# Nanobody variants against a Methanoculleus DUF4129 domain-containing protein

Target: MEEREIPPVEIGDLPPREAATLLFRALRARLGIPETKTPRNCARIAPDHAAFFERYELIRYAGEVPTEEELQWMKKEARGDEHAA

Starting nanobody (both chains are numbered sequentially, without antibody-specific numbering): QVQLQESGGGLVQAGGSLRLSCAASGGTFSIEAMGWFRQAPGKEREFVAASRWSDPTTYYADSVRGRFTISRDNAKNTVYLEMNSLKPEDTAVYYCAAILKDDESMTDYGGYHFWGQGTQVTVSS

Predicted structure:
């Protein structure tokens, strides 16, 4: 079993916007960012993940629905597979 | 338990204006954002506008940008939608919605979880 990280969030058949929220919480937690921080604050705190947080801001507040492809990308980023590339 | 109550809908001629209000009430809560969605008969619900509570950020759907203005009164937990230059395609039921602040004790996973019952806006040509 992989160690050191918060267990992966299971997104299963969740509605796409709820799945994105779980992935946002997972990434925020992995980076040690306080739960009180907005997606915009998170982008400033962790600029290496700004694209994730900027995309999530629109999903959360502006009614956008992530595509399945976007959810897969967000899932990889939330898990911390940075070294796989 | 949070409750959302819309008001201000009605019938208006094309080119006219309406102002919608949405008041949040019920138990203790921390609103992070409130917004408006709309649904025309036979169509999917679509986003209209939203306002965050702790900073001045607002969001608009492209179809309403420049014509609609969202504003808020944080002391009253109320959001307003000022609709100008109305068109027949703006005809829909308008729903108010809210997001509460995220914290470790929350069991929901974000998004707009609290919805009003809707108010009809009809724009005659």
């Amino acid at each position: 079993m992989e160690e050191r990280e918060i267990p992966p969030v299971e997104i299963g058949d969740l509605p796409p916007r709820e799945a994105a929220t779980l992935l946002f919480r997972a990434l925020r937690a992995r980076l040690g960012i306080p739960e009180t921080k907005t997606p915009r604050n998170c982008a400033r705190i962790a600029p290496d993940h700004a694209a994730f947080f900027e995309r999530y801001e629109l999903i959360r507040y502006a009614g956008e629905v992530p595509t399945e492809e976007e959810l897969q990308w967000m899932k990889k980023e939330a898990r911390g597979d940075e070294h796989a590339a | 338990q949070v409750q959302l109550q819309e008001s201000g809908g009605g019938l208006v001629q094309a080119g006219g204006s309406l102002r919608l209000s949405c008041a949040a009430s019920g138990g203790t809560f921390s609103i992070e954002a409130m917004g408006w969605f709309r649904q025309a008969p036979g169509k999917e619900r679509e986003f209209v506008a939203a306002s965050r509570w702790s900073d001045p950020t607002t969001y608009y759907a492209d179809s309403v940008r420049g014509r609609f203005t969202i504003s808020r009164d944080n002391a009253k937990n109320t959001v307003y939608l000022e609709m100008n230059s109305l068109k027949p395609e703006d005809t829909a039921v308008y729903y108010c919605a809210a997001i509460l602040k995220d914290d470790e004790s929350m069991t929901d996973y974000g998004g707009y979880h609290f919805w009003g019952q809707g108010t009809q806006v009809t724009v005659s040509s």

All structures and outcomes here are computed predictions, not laboratory measurements.

## Tyrosine in place of Asp102, aspartate in place of Gly110

In the binder's CDR3, Asp102 forms salt bridges with target Arg25 and Arg28, while Gly110 grazes target Thr21 and Arg25. How does this variant compare with the starting nanobody, the first working design?

Result: It is a far poorer predicted binder, with no reliable placement on the target. Lost charge pairing or crowding at the glycine could be responsible.

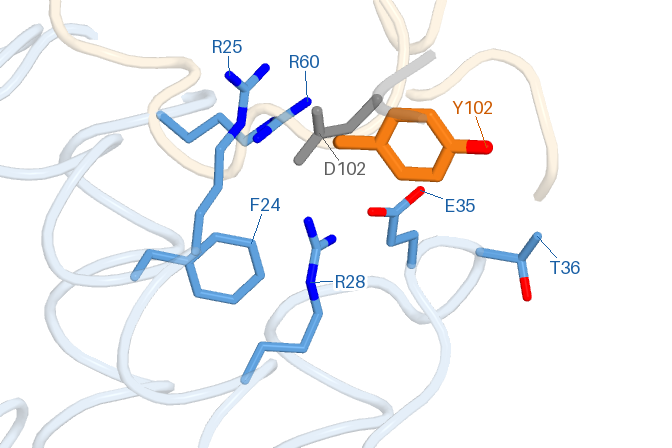
Tyrosine in place of Asp102, overlaid on the earlier pose near target Arg25 and Arg28, with the old side chain gray, the new orange and target residues blue. Dashes in these pictures mark polar contacts in a single prediction; a bond that most other predictions lack is treated as absent in the text.

## Alanine in place of Glu32

Binder Glu32, in CDR1, forms a salt bridge with target Arg60, and both hydrogen-bonds to and packs against target Tyr61. Will a methyl group do?

Result: A much weaker binder is expected, and its pose is uncertain. Alanine can make neither polar bond, so this lone replacement suggests that glutamate anchors the interface.

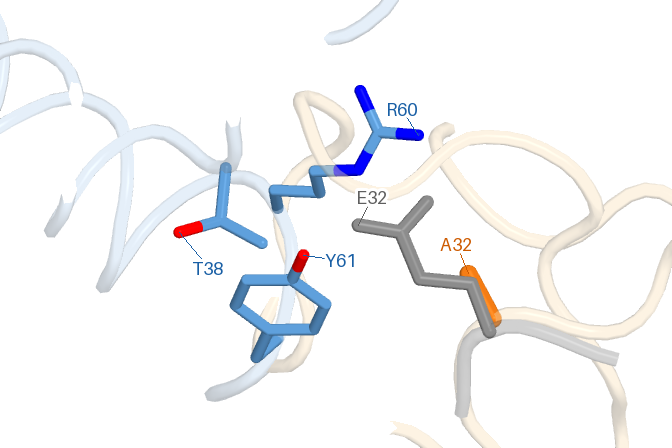
Alanine in place of Glu32, overlaid on the earlier pose near target Arg60 and Tyr61.

## Methionine in place of Tyr59, glutamate of Ile99, asparagine of Glu104, aspartate of Gly111

Binder Tyr59, in CDR2, hydrogen-bonds to target Glu57 and lies against it, Leu58, Tyr61 and Ala62. In CDR3, Ile99 rests on target Arg60 and Tyr61, Glu104 makes a backbone hydrogen bond to the like-charged target Glu35, and Gly111 has no steady partner. What follows?

Result: The variant is a far poorer predicted binder and cannot be placed confidently. Losing an aromatic ring and burying a charge are both plausible costs.

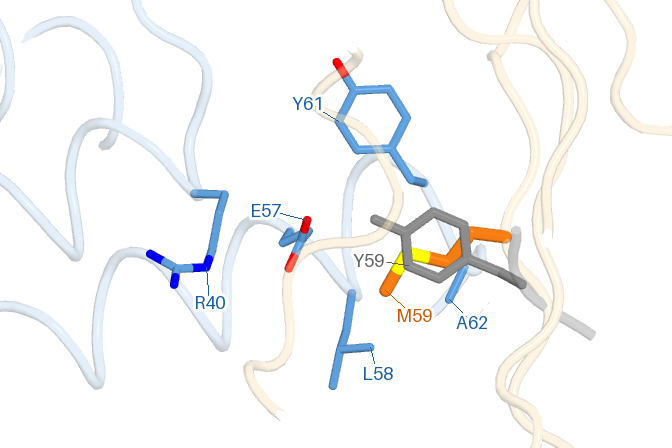
Methionine in place of Tyr59, near target Glu57, Leu58 and Tyr61.

## Asparagine in place of Glu32, tryptophan in place of Tyr112

Binder Glu32 holds target Arg60 and Tyr61, while Tyr112, in CDR3, packs against that tyrosine and hydrogen-bonds to its backbone. Can related side chains substitute?

Result: This variant is expected to be a weaker binder. No trustworthy pose emerges, but asparagine lacks the charge and tryptophan the hydroxyl, and either may matter.

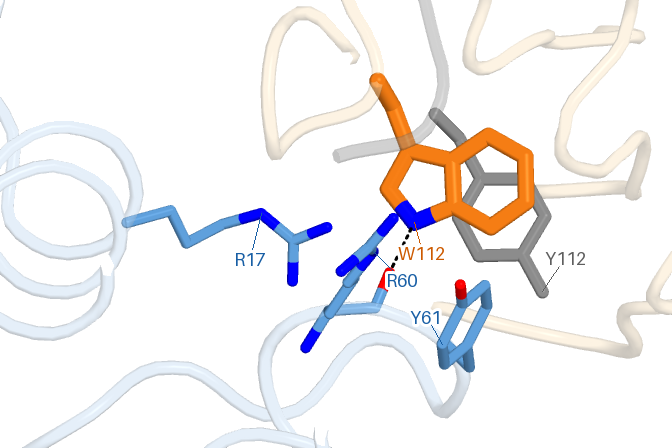
Tryptophan in place of Tyr112, near target Arg60 and Tyr61.

## Leucine in place of Ala50, tryptophan in place of Asp102

Binder Ala50, in CDR2, just brushes target Tyr61, and Asp102 pairs with target Arg25 and Arg28. What does hydrophobic bulk do?

Result: It gives a much poorer predicted binder with no settled pose. Leucine may crowd the target tyrosine, and tryptophan cannot form salt bridges.

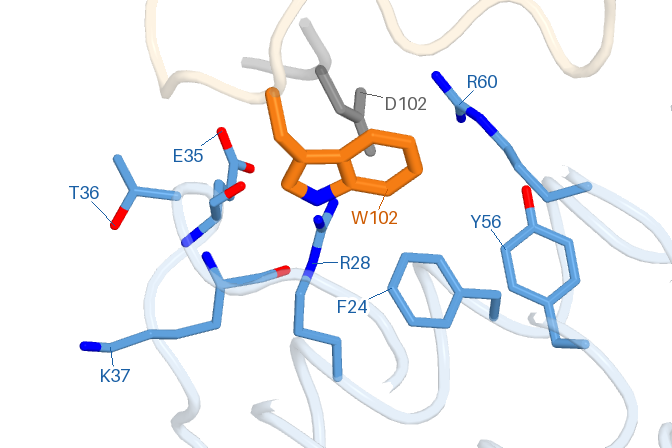
Tryptophan in place of Asp102, near target Phe24, Arg28 and Glu35.

## Methionine in place of Tyr109, threonine in place of Gly110

Binder Tyr109, in CDR3, lies on target Thr21 and Leu22, with a backbone hydrogen bond to Thr21. Gly110 skims target Thr21 and Arg25. Does the loop accept both replacements?

Result: The variant is expected to be a far weaker binder, and its placement is doubtful. Branched threonine may restrict a bend that glycine allows.

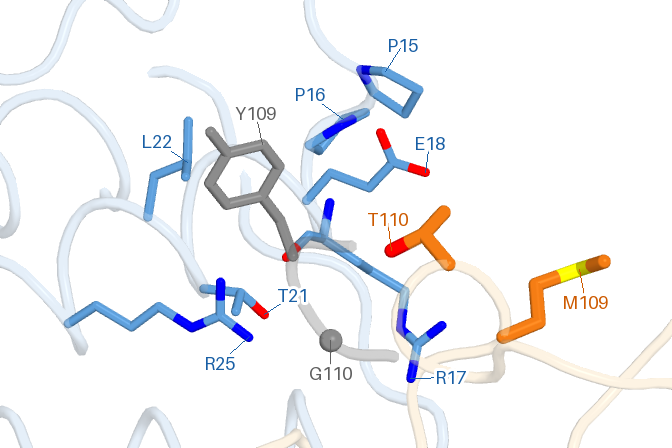
Methionine and threonine in place of Tyr109 and Gly110, overlaid on the earlier pose near target Thr21, Leu22 and Arg25.

## Glutamine in place of Thr57

Binder Thr57, in CDR2, only grazes target Arg40 and Glu57. Does longer reach matter?

Result: The variant is about as good a predicted binder, and the working design stays. Glutamine hydrogen-bonds to target Arg40, perhaps gaining little over bonding with water.

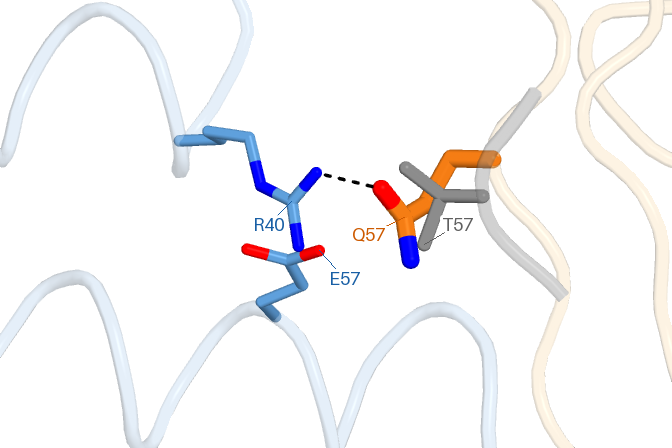
Glutamine in place of Thr57, near target Arg40 and Glu57.

## Lysine in place of Ala33, threonine of Tyr59, phenylalanine of Ile99, glycine of Tyr109

Binder Ala33 (CDR1), Tyr59 and Ile99 all press against target Tyr61, while Tyr109 covers target Thr21 and Leu22. How does reshaping these contacts fare?

Result: A far poorer predicted binder emerges, without a dependable pose. Three replacements surround target Tyr61 and probably spoil the fit there, though none is isolated.

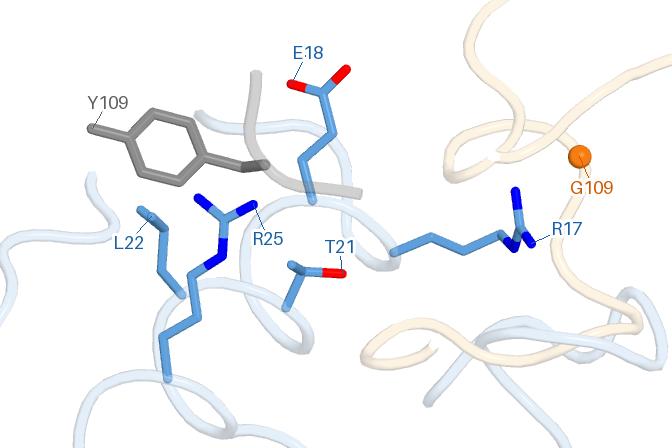
Glycine in place of Tyr109, overlaid on the earlier pose near target Thr21 and Leu22.

## Leucine in place of Glu32, isoleucine of Arg52, valine of Ile99, aspartate of Glu104

Binder Arg52, in CDR2, pairs with target Glu57 and packs on Tyr61, but sits near the positive target Arg40. Glu32 and Ile99 contact target Arg60 and Tyr61, and Glu104 adjoins target Glu35. What is the net effect?

Result: The variant is expected to be a weaker binder, with an unresolved pose. Removing Glu32, costly on its own, could mask any benefit elsewhere.

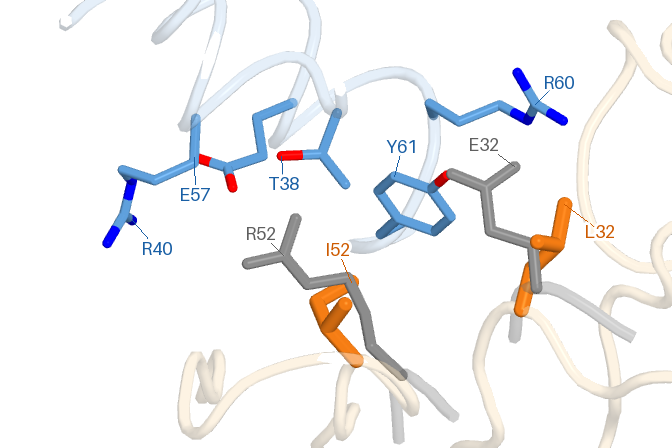
Isoleucine and leucine in place of Arg52 and Glu32, near target Arg40, Arg60 and Tyr61.

## Glycine in place of Arg52, leucine of Trp53, methionine of Ile99, tyrosine of Lys101

Binder Arg52 and Ile99 both lean on target Tyr61, whereas Trp53 (CDR2) and Lys101 (CDR3) make no lasting contact. How does this set compare?

Result: It is a much poorer predicted binder, with no credible pose. Glycine may leave a gap beside target Tyr61, among other possible causes.

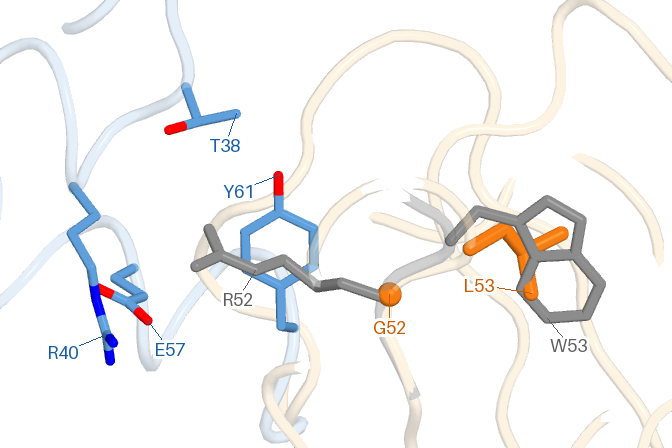
Glycine and leucine in place of Arg52 and Trp53, overlaid on the earlier pose near target Arg40, Glu57 and Tyr61.

## Leucine in place of Arg52

Binder Arg52 touches target Tyr61 and lies between the attraction of target Glu57 and the repulsion of Arg40. What happens without its charge?

Result: The variant is a better predicted binder and becomes the working design. Leucine still packs on target Tyr61. Relief from repulsion probably outweighs two lost salt bridges, one to target Glu57 and one between binder Asp102 and target Arg28.

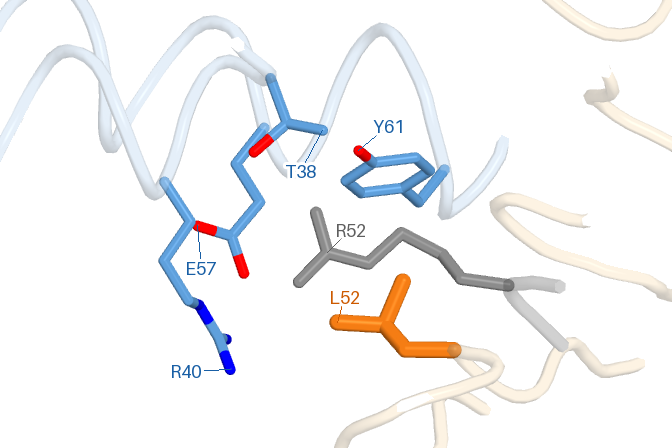
Leucine in place of Arg52, near target Arg40, Glu57 and Tyr61.

## Proline in place of Glu32, isoleucine of Asp55, phenylalanine of both Asp108 and Tyr109

Binder Glu32 and Asp108 (CDR3) now both pair with target Arg60, and Asp108 makes a backbone hydrogen bond to target Arg25. Asp55 (CDR2) grazes target Arg40, and Tyr109 grazes Arg25. Do nonpolar residues suit these sites?

Result: A far weaker binder is expected, and no firm pose is found. Stripping three acids from opposite an arginine-rich surface is the likely cause.

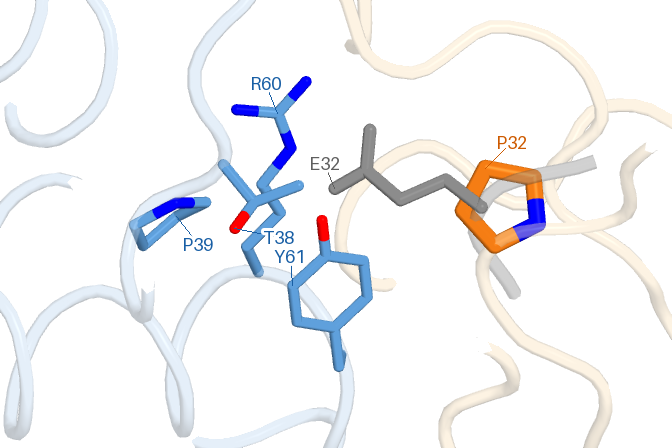
Proline in place of Glu32, near target Arg60 and Tyr61.

## Serine in place of Ala50, arginine in place of Tyr59

Binder Ala50 lightly touches target Tyr61. Tyr59 hydrogen-bonds to target Glu57 and covers Leu58, Tyr61 and Ala62. How does a more polar pair perform?

Result: It makes a far poorer predicted binder. Serine hydrogen-bonds to the backbone of target Tyr61, and arginine pairs with target Glu57. However, arginine loses the packing on Tyr61 and Ala62 and approaches target Arg40, which probably costs more.

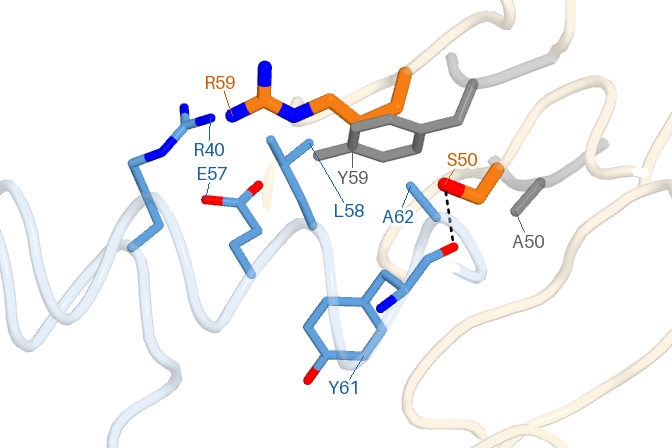
Arginine and serine in place of Tyr59 and Ala50, near target Arg40, Glu57 and Tyr61.

## Glutamine in place of Ile99

Binder Ile99 nestles against target Arg60 and Tyr61. Can a polar side chain serve here?

Result: The variant is expected to be a much weaker binder and lacks a convincing pose. This single replacement suggests that the site needs a snug hydrophobic group.

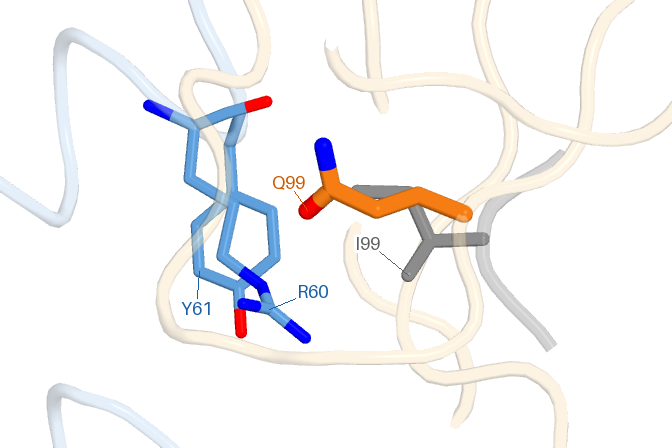
Glutamine in place of Ile99, overlaid on the earlier pose near target Arg60 and Tyr61.

## Leucine in place of Glu32, glutamate in place of Tyr59

Binder Glu32 bonds to target Arg60 and Tyr61, and Tyr59 to target Glu57. What if the acid changes position?

Result: The variant is a far poorer predicted binder, its pose undetermined. The Glu32 bonds are forfeited, and the new glutamate may repel target Glu57.

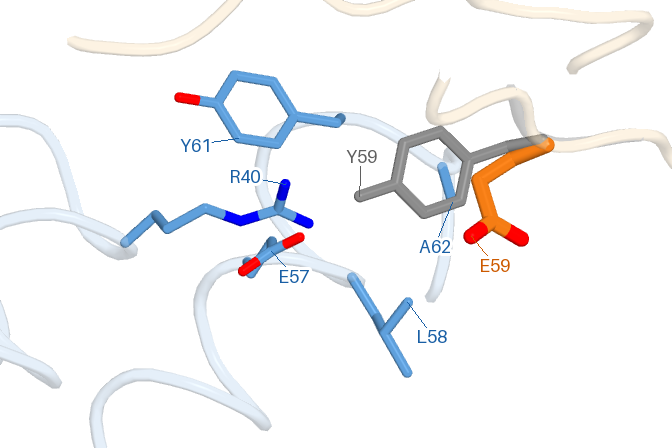
Glutamate in place of Tyr59, overlaid on the earlier pose near target Glu57 and Tyr61.

## Histidine in place of Leu52, tyrosine of Lys101, aspartate of Met106, glycine of Tyr109

Binder Leu52 rests on target Tyr61. In CDR3, Lys101 brushes target Glu35, Tyr109 brushes target Arg25, and Met106 has no regular partner. What do these replacements bring?

Result: They yield a poorer predicted binder. Histidine keeps the Tyr61 contact, and the new tyrosine and glycine touch the target only lightly. Aspartate lands near target Glu35, so repulsion may contribute.

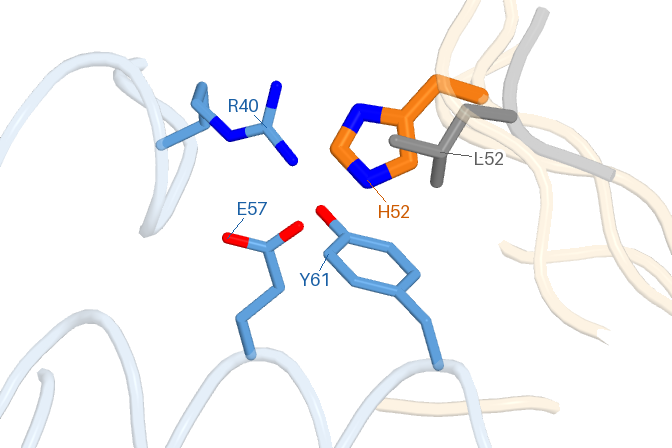
Histidine in place of Leu52, near target Arg40, Glu57 and Tyr61.

## Glutamate in place of Asp55, arginine in place of His113

Binder Asp55 scarcely reaches target Arg40, and His113, in CDR3, has no steady contact. Do longer side chains change anything?

Result: This variant is expected to be a stronger binder and becomes the working design. Glutamate packs on target Arg40, hydrogen-bonds to Asn41 and forms a salt bridge with Arg44, while the new arginine finds no steady partner. The pose shifts: binder Leu52 meets target Arg40, Glu104 pairs with target Arg60, and Met106 meets target Arg17, though Thr57 loses a hydrogen bond to target Arg40. These gains plausibly explain the improvement, but neither replacement is tested alone.

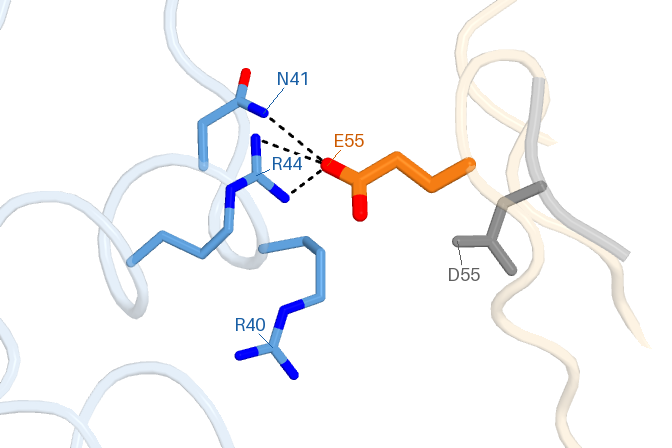
Glutamate in place of Asp55, near target Arg40, Asn41 and Arg44.

## Methionine in place of Trp53, aspartate of Glu55, tryptophan of Thr57, threonine of Ser105

Binder Glu55 engages target Arg40, Asn41 and Arg44, and Thr57 skims target Arg40 and Glu57. Trp53 and Ser105 (CDR3) lack steady contacts. How does this combination fare?

Result: It is a better predicted binder, and all four replacements carry forward. Aspartate keeps only the Arg44 salt bridge, and the methionine and threonine make no lasting contact. Tryptophan packs on target Arg40, and such ring-to-arginine contact may supply the gain, although the variant does not isolate it.

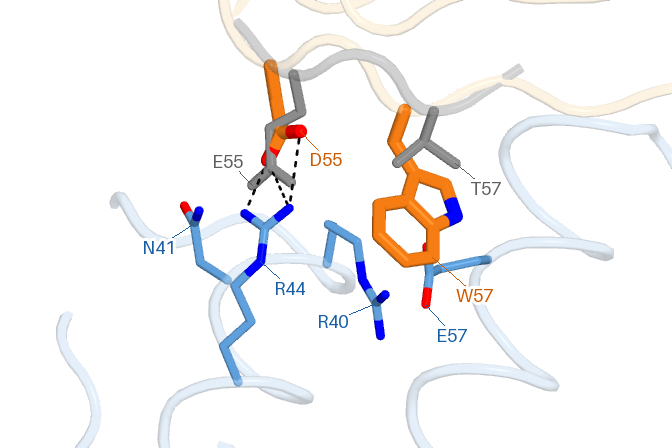
Aspartate and tryptophan in place of Glu55 and Thr57, near target Arg40, Asn41 and Arg44.

## Phenylalanine in place of Tyr59, leucine in place of Asp102

Binder Tyr59 hydrogen-bonds to target Glu57 and packs against it, Leu58 and Tyr61. Asp102 now merely grazes target Thr36. Are their polar groups dispensable?

Result: A far weaker binder is expected. Phenylalanine keeps the packing and adds target Ala62 but loses the hydrogen bond, while leucine has no steady contact. The pose shifts, separating binder Leu52 from target Arg40, Asp55 from Arg44 and Glu104 from Arg25. Either replacement could trigger this.

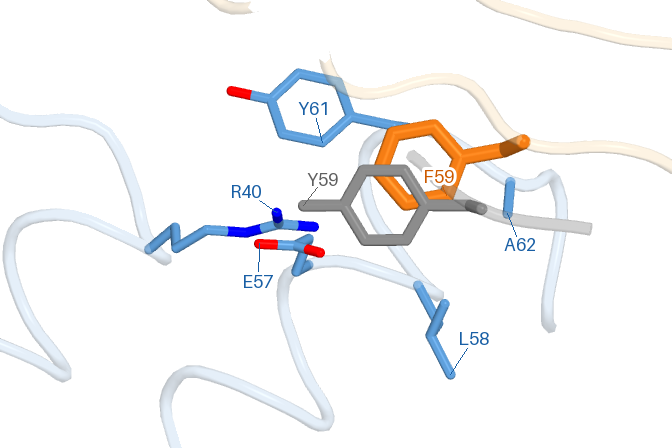
Phenylalanine in place of Tyr59, near target Glu57, Leu58 and Tyr61.

## What the target wants from a binder

The best design carries Leu52, Met53, Trp57, Thr105 and Arg113, with position 55 back at aspartate. It is a far better predicted binder than the starting nanobody, and its interface is modelled with confidence.

Final sequence: QVQLQESGGGLVQAGGSLRLSCAASGGTFSIEAMGWFRQAPGKEREFVAASLMSDPWTYYADSVRGRFTISRDNAKNTVYLEMNSLKPEDTAVYYCAAILKDDETMTDYGGYRFWGQGTQVTVSS

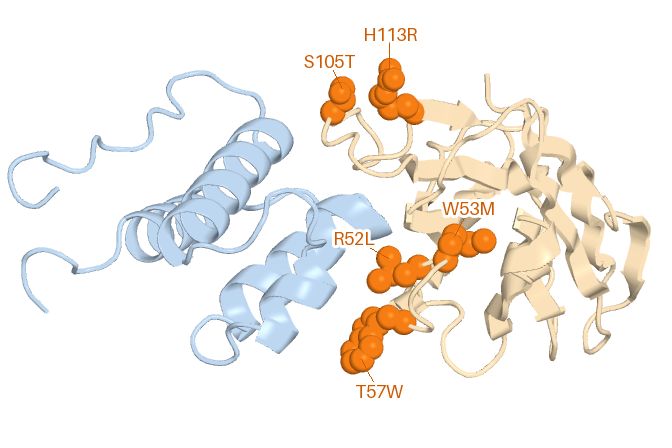
The final complex, with the target pale blue, the binder pale orange and side chains that differ from the start as orange spheres.

The predictions favor enclosing target Tyr61 with binder Ala33, Leu52, Tyr59, Ile99 and Tyr112, with Glu32 bonding to both it and target Arg60. Single replacements give the clearest support for an acid at binder position 32, a hydrophobic side chain at 99 and leucine over arginine at 52. Tyrosine also appears preferred at 59, where it hydrogen-bonds to target Glu57, though it is never replaced alone.

Around this core, the models favor meeting the target's arginines with acids and broad packing surfaces. Binder Asp55 pairs with target Arg44, and Glu104 with target Arg25, Arg28 and Arg60. Binder Trp57 lies on target Arg40, and Met106 on target Arg17, Tyr56, Ile59 and Arg60.

The predictions argue against positive charge near target Arg40, removing the binder's acids, and trading the packing around target Tyr61 for extra polar bonds.